The surface covered by this nanobody combines short stretches of helix, part of a sheet and a neighbouring loop, with leucines and aromatic rings lying among charged side chains. It belongs to the Arf-GAP domain of rat Arf-GAP with dual PH domain-containing protein 2.

Target sequence: KRLLELLQAAGTGNGHCADCGAADPDWASYKLGVFICLHCSGVHRNFPDISKVKSVRLDFWDDSMVEFMTHNGNLSVKAKFEARVPTFYYVPQASDCLVLKEQWIRAKYERQEFMAEKAVSP

Starting nanobody: EVQLVESGGGLVQPGRSLTLSCAASGFSVSTAKLGWYRQAPGKQRELVAAIEGGEINYADSVKGRFTISRDNAKNSIYLQMNSLRPEDTALYYCAAVVFTSSGAYLYWGQGTQVTVSS

Co-folded model of the target and the binder:
Amino acid sequence: KRLLELLQAAGTGNGHCADCGAADPDWASYKLGVFICLHCSGVHRNFPDISKVKSVRLDFWDDSMVEFMTHNGNLSVKAKFEARVPTFYYVPQASDCLVLKEQWIRAKYERQEFMAEKAVSP
Amino acid sequence: EVQLVESGGGLVQPGRSLTLSCAASGFSVSTAKLGWYRQAPGKQRELVAAIEGGEINYADSVKGRFTISRDNAKNSIYLQMNSLRPEDTALYYCAAVVFTSSGAYLYWGQGTQVTVSS
């Protein structure tokens, strides 16, 4: 119940998959703090040291996992992992094939290619 | 064609036992996420028990009374329900999440009715 309320909360970005933008995600990574669609959750299963996923509706959630999601969420986590995405970079959409989604998801979380870097003074 | 077929429901008295079966076709139960769900009249569908790989989880309300199991040779999962109570009355569903190279897919069975009444 509380977890479903997080999906509907305004200003969190949780109403769309953190990775591909698909509406009404019903899976979540309780290590990364994002709500994702079923198909993207399948990709996350390939790197369990970084991301662990559960279904919002089909799995059990303990209180600590729910609190973790409360303090994270799609907008917050995307600000971290998508801080420096080049404007020419193709970000997959919901309709794109899993290969493109996997490349994007691994680039963000496994390789951390788009995270902010410390400023370096010239 | 993926199918899930539940069986084993019925009318039983409180304190008795039932075993539900879910026969799967079109995928291997050994590689899927499977579970039992129930929906009582006027209530939302709730998770009862889930199995994925070696990990098994139960709802608190059934822990110690219900046991989920998997038989890979029969490509089936089961729910052993002991010490049944009237509040266990519900339509029980088997569900599977099947992971393929083209995506992940959710399938539901049609359900089997369990009624616990004097």
């Amino acid at each position: 119940k509380r977890l479903l309320e997080l999906l509907q909360a305004a200003g969190t970005g949780n109403g769309h998959c953190a990775d591909c933008g698909a509406a009404d995600p019903d899976w979540a990574s309780y290590k990364l703090g994002v709500f994702i669609c079923l198909h993207c959750s399948g990709v996350h299963r390939n790197f369990p040291d970084i991301s662990k996923v559960k279904s919002v509706r089909l799995d059990f959630w303990d209180d600590s996992m729910v609190e973790f999601m409360t303090h994270n969420g799609n907008l917050s986590v995307k600000a971290k992992f998508e801080a420096r995405v080049p404007t020419f970079y193709y970000v997959p959409q919901a309709s794109d094939c899993l290969v493109l989604k996997e490349q994007w998801i691994r680039a963000k979380y496994e390789r951390q290619e788009f995270m902010a870097e410390k400023a370096v003074s010239p | 064609e993926v199918q899930l077929v539940e069986s084993g429901g019925g009318l039983v008295q409180p304190g008795r036992s039932l075993t539900l079966s879910c026969a799967a076709s079109g995928f291997s139960v050994s590689t899927a996420k499977l579970g039992w769900y129930r929906q009582a009249p006027g209530k939302q569908r709730e998770l009862v028990a889930a199995i994925e790989g070696g990990e098994i989880n139960y709802a608190d309300s059934v822990k110690g009374r219900f046991t989920i199991s998997r038989d890979n040779a029969k490509n089936s999962i089961y729910l052993q329900m002991n010490s049944l109570r009237p509040e266990d009355t519900a339509l029980y569903y088997c569900a599977a999440v099947v992971f393929t190279s083209s995506g992940a897919y959710l399938y539901w069975g049609q359900g089997t009715q369990v009624t616990v009444s004097s």

All structures and binding effects described here were computed, and none was measured in an experiment. Residues are numbered sequentially along each chain, without an antibody numbering scheme. Each round tested a substitution against the baseline, the best design up to that point.

Round 1 made N57L in the binder's CDR2, and predicted affinity was lower. Neither the starting nanobody nor this variant could be placed reliably on the target, so contacts cannot explain why the hydrophobic leucine did worse than the polar asparagine. N57 stayed.

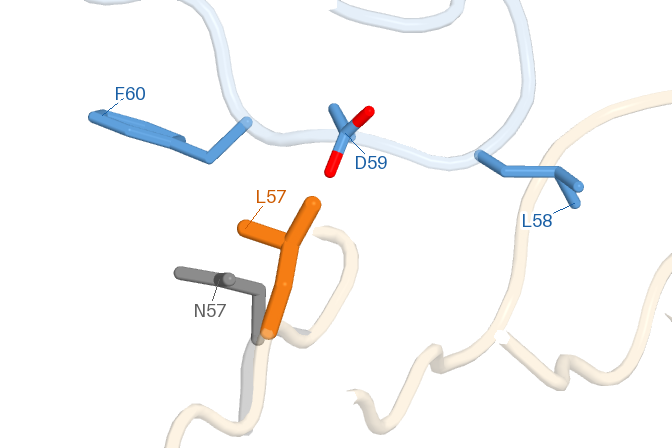
N57L near target L58, D59 and F60, with the old binder laid onto the new pose, the old side chain gray, the new one orange and target residues blue. Throughout, dashed lines are the polar contacts of just the one model drawn; the discussion ignores those that don't recur across predictions.

In round 2, F99W in CDR3 came out ahead in the prediction. The nanobody now had a well-defined position, with W99 resting against target W27, G42 and R45. Tryptophan's larger ring system plausibly covers more of this patch, where glycine leaves room to approach the helix. This became the baseline.

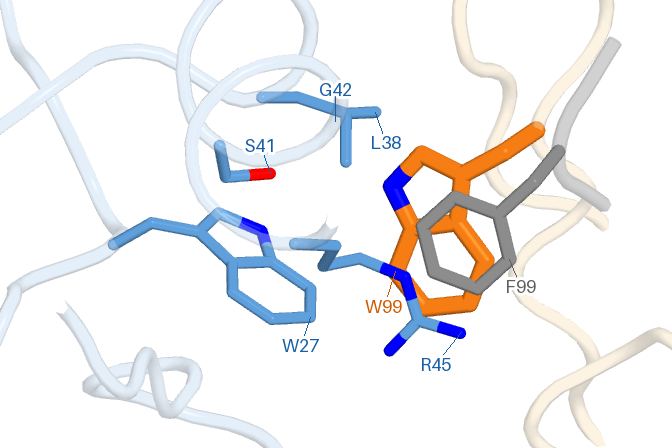
F99W with target W27, L38, S41, G42 and R45.

Round 3 tried Y105I, further along CDR3, and predicted affinity was far lower. The tyrosine had only grazed target L38, yet with isoleucine the binding mode became uncertain. So light a contact hardly explains the loss; perhaps the beta-branched side chain disturbed the shape of the loop. The substitution was dropped.

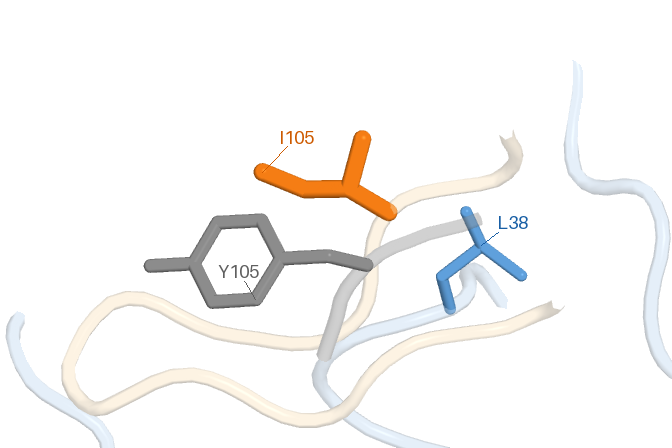
Y105I beside target L38.

A104G, which removed a methyl group from CDR3 in round 4, came out far ahead in the prediction. Alanine had leaned on target L38 while its backbone formed a hydrogen bond to target H39. Glycine gave up that packing but kept the bond, and now binder W99 reached L38 and binder Y105 settled against H39. The methyl may have been a wedge holding larger side chains off the helix. G104 was carried forward.

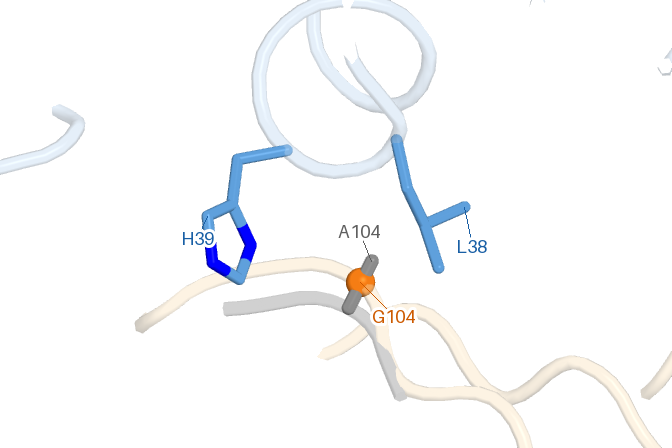
A104G with target L38 and H39.

Round 5 introduced A59M in CDR2, leaving predicted affinity about the same. Both residues lay against target F60, and the longer methionine found no new partner. The baseline kept alanine.

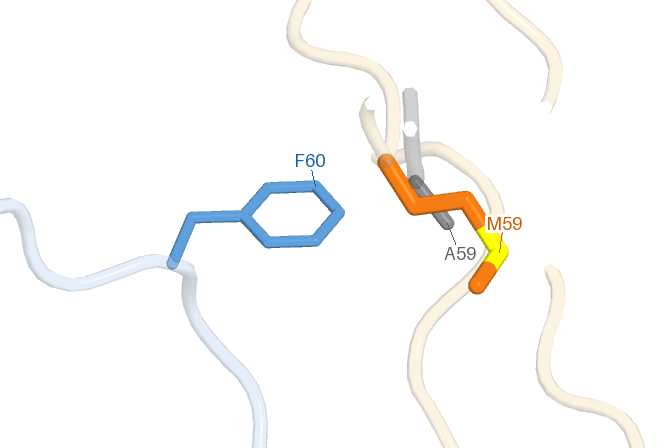
A59M next to target F60.

With K33Y in CDR1, the round 6 design fell far behind in the prediction. Lysine had formed a salt bridge with target D59, and the tyrosine variant had no dependable placement. Losing the charge pair is a likely cause, though the bulky ring may also have fitted poorly. K33 was retained.

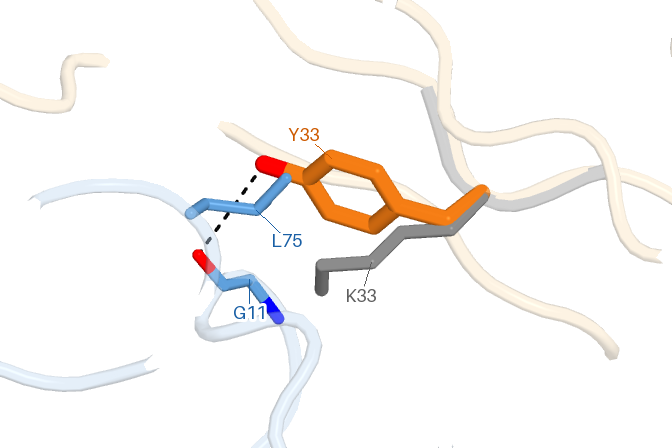
K33Y with target G11 and L75, the old binder laid onto the new pose.

Round 7 put phenylalanine back in CDR3 with W99F, and predicted affinity was much lower. The smaller ring still met target W27, L38, G42 and R45, but the hydrogen bond to target S41 was gone. Elsewhere, binder K33 gained packing against target W27, L58 and D59, while binder L106 and W108 came away from L58. Tryptophan has a ring NH that phenylalanine lacks, so it may help orient the whole interface through hydrogen bonding as well as size. W99 stayed.

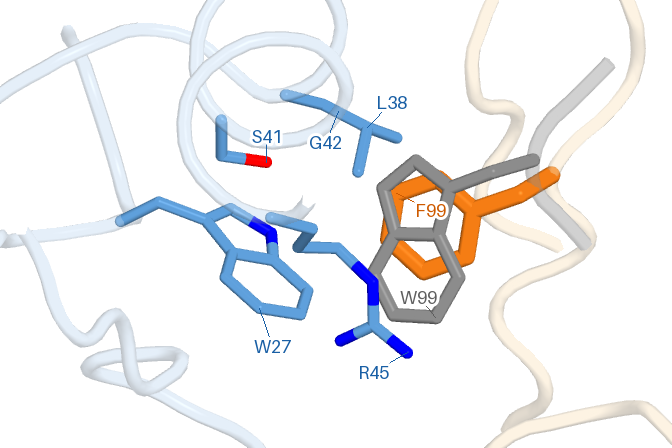
W99F among target W27, L38, S41, G42 and R45.

The CDR3 substitution Y105N came out behind in the prediction in round 8. Tyrosine had rested on target H39, whereas asparagine merely brushed target L38. Binder W99 gained a hydrogen bond to the L38 backbone, apparently too little to compensate. Taken with the isoleucine result, this suggests that the loop benefits from an aromatic ring here, and Y105 was kept.

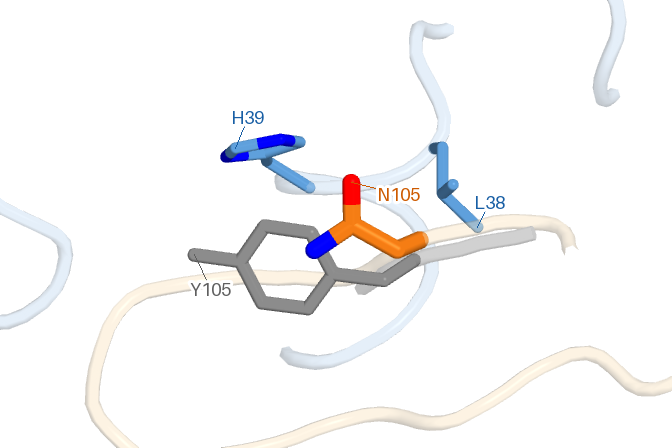
Y105N with target L38 and H39.

Round 9 tested S102M in CDR3, with essentially no change in predicted affinity. Serine and methionine each made only glancing contact with target L98, so the added hydrophobic surface probably went unburied. The baseline was unchanged.

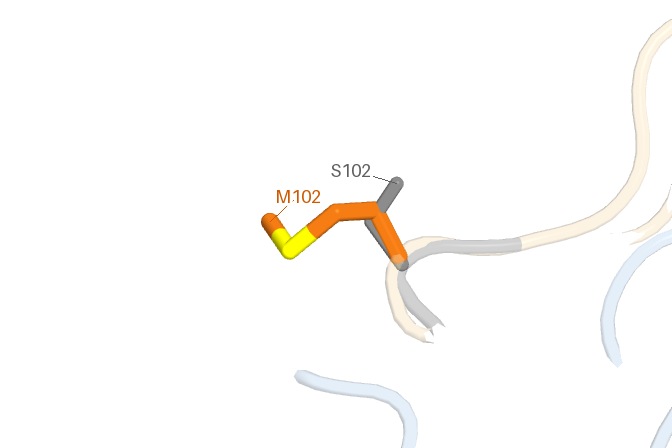
S102M, with no target residue close enough to be drawn.

In round 10, L106E placed a negative charge in CDR3, and predicted affinity was slightly higher. Like leucine, glutamate packed against target L58, presumably using the carbon portion of its side chain. It also came close to the like charge of target D26, which would ordinarily be unfavorable, so these contacts do not explain the small gain. E106 joined the baseline.

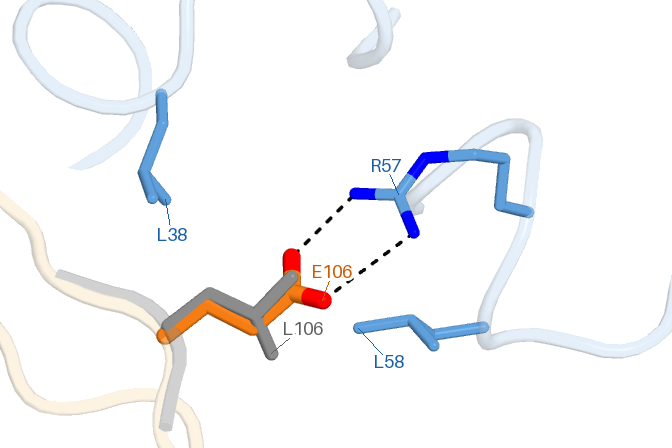
L106E with target L38, R57 and L58.

S102D, in round 11, finished about level with the baseline in the prediction. Aspartate skimmed target L98 just as serine had. A hydrogen bond appeared elsewhere, between binder Q44 and target K1, without evident benefit. Serine stayed at this seemingly tolerant CDR3 position.

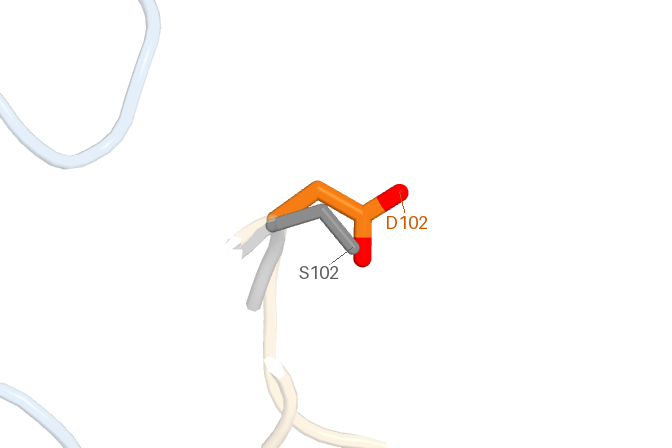
S102D, with no target residue within drawing range.

Round 12 restored the CDR3 methyl group through G104A, and the design came out behind in the prediction. Alanine kept the backbone hydrogen bond to target H39 and regained its own contact with target L38. However, binder W99 lost its packing against L38, binder Y105 against H39, and binder E106 against target L58. This mirrored round 4 and supported the idea of a wedge. Glycine remained.

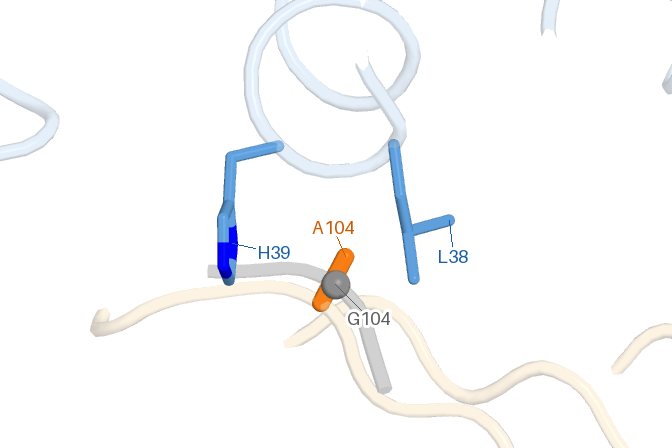
G104A beside target L38 and H39.

Round 13 tried G104L at the same position, and predicted affinity was far lower. Where glycine had bonded through its backbone to target H39, leucine left the nanobody without a reliable docking arrangement. A spot that seemed tight for a methyl group would probably be more crowded still with leucine. The variant was set aside.

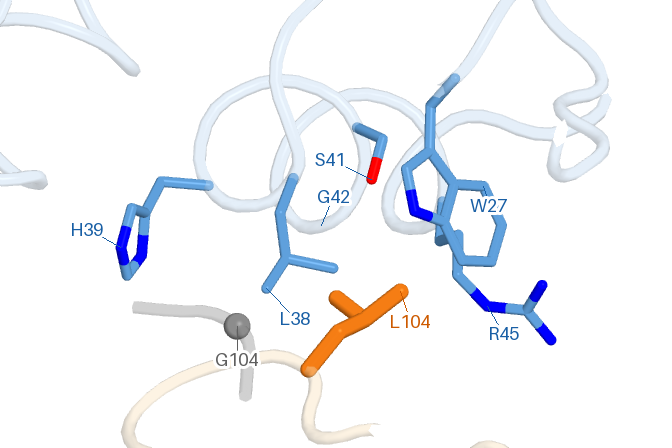
G104L with target W27, L38, H39, S41, G42 and R45.

E52D shortened an acidic side chain in CDR2 in round 14, and predicted affinity was higher. Both glutamate and aspartate formed a salt bridge with target R45, while binder K33 gained packing against target D59. Aspartate may hold the same charge pair with less flexibility to lose, or let the neighbouring surface sit closer. D52 was carried forward.

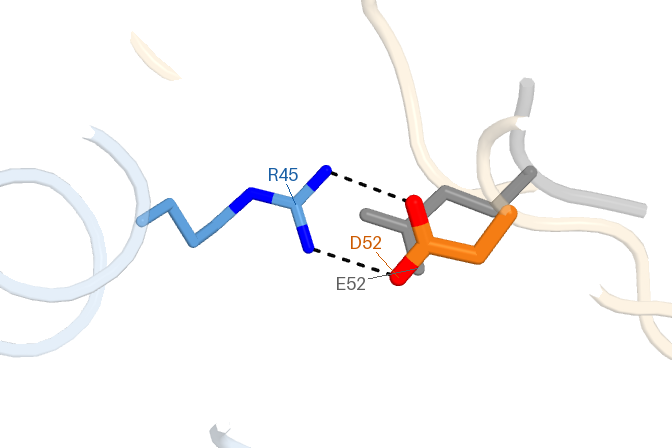
E52D next to target R45.

In round 15, G104F in CDR3 came out far behind in the prediction. The arrangement in which the backbone bonded to target H39 gave way to an uncertain one, as it had with leucine. Lack of room is again the likeliest explanation, and G104 stayed.

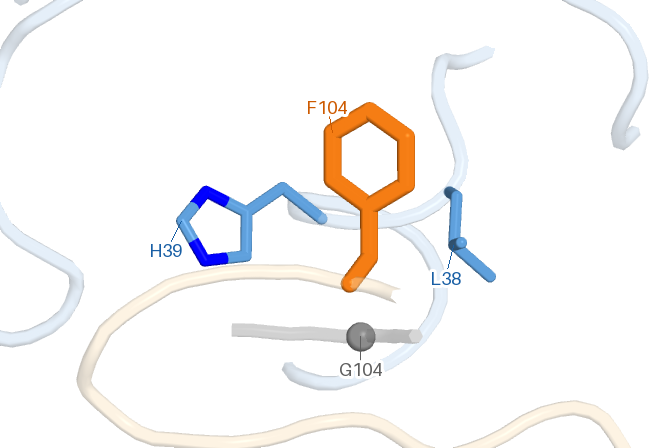
G104F with target L38 and H39.

The best design overall was the one from round 14, carrying E52D, F99W, A104G and L106E. Its predicted affinity was far higher than that of the starting nanobody, and its interface was modelled with confidence.

Final sequence: EVQLVESGGGLVQPGRSLTLSCAASGFSVSTAKLGWYRQAPGKQRELVAAIDGGEINYADSVKGRFTISRDNAKNSIYLQMNSLRPEDTALYYCAAVVWTSSGGYEYWGQGTQVTVSS

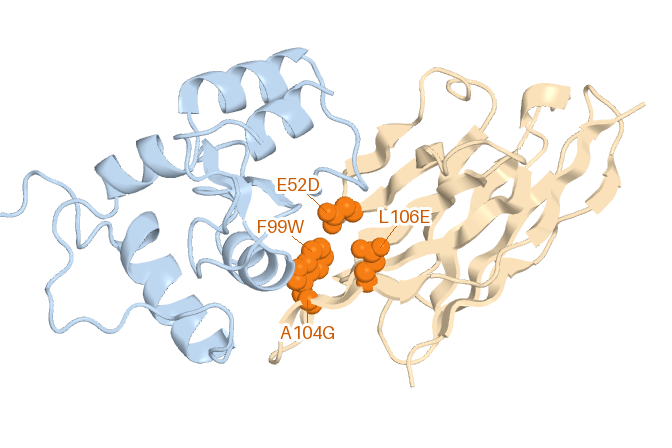
The whole final complex, with the target pale blue, the binder pale orange and the side chains that differ from the start shown as orange spheres.

For this target, the predictions favor above all a CDR3 that fits closely against the helix running from target L38 to R45. That calls for tryptophan at binder position 99, covering target W27, L38, G42 and R45 and hydrogen bonding to S41 and the L38 backbone. It also calls for glycine at 104, whose backbone bonds to target H39, and tyrosine at 105 to lie against that same histidine.

Around this core, they favor complementary charges: binder K33 for target D59, and aspartate in preference to glutamate at binder position 52 for target R45. Binder E106 paired with target R57 in the final model, although its introduction brought only a slight predicted gain. The target's loop also received hydrophobic cover, with binder Y37 and W108 on L58 and binder L47, N57 and A59 on F60, though the framework positions among these were never varied.

The changes the predictions disfavor are any added bulk at binder position 104, a smaller ring at 99, loss of the ring at 105 and tyrosine in place of K33. Leucine at 57 also fell behind, though it was tried only in the starting design. Methionine at 59 or 102, or aspartate at 102, offered no predicted advantage.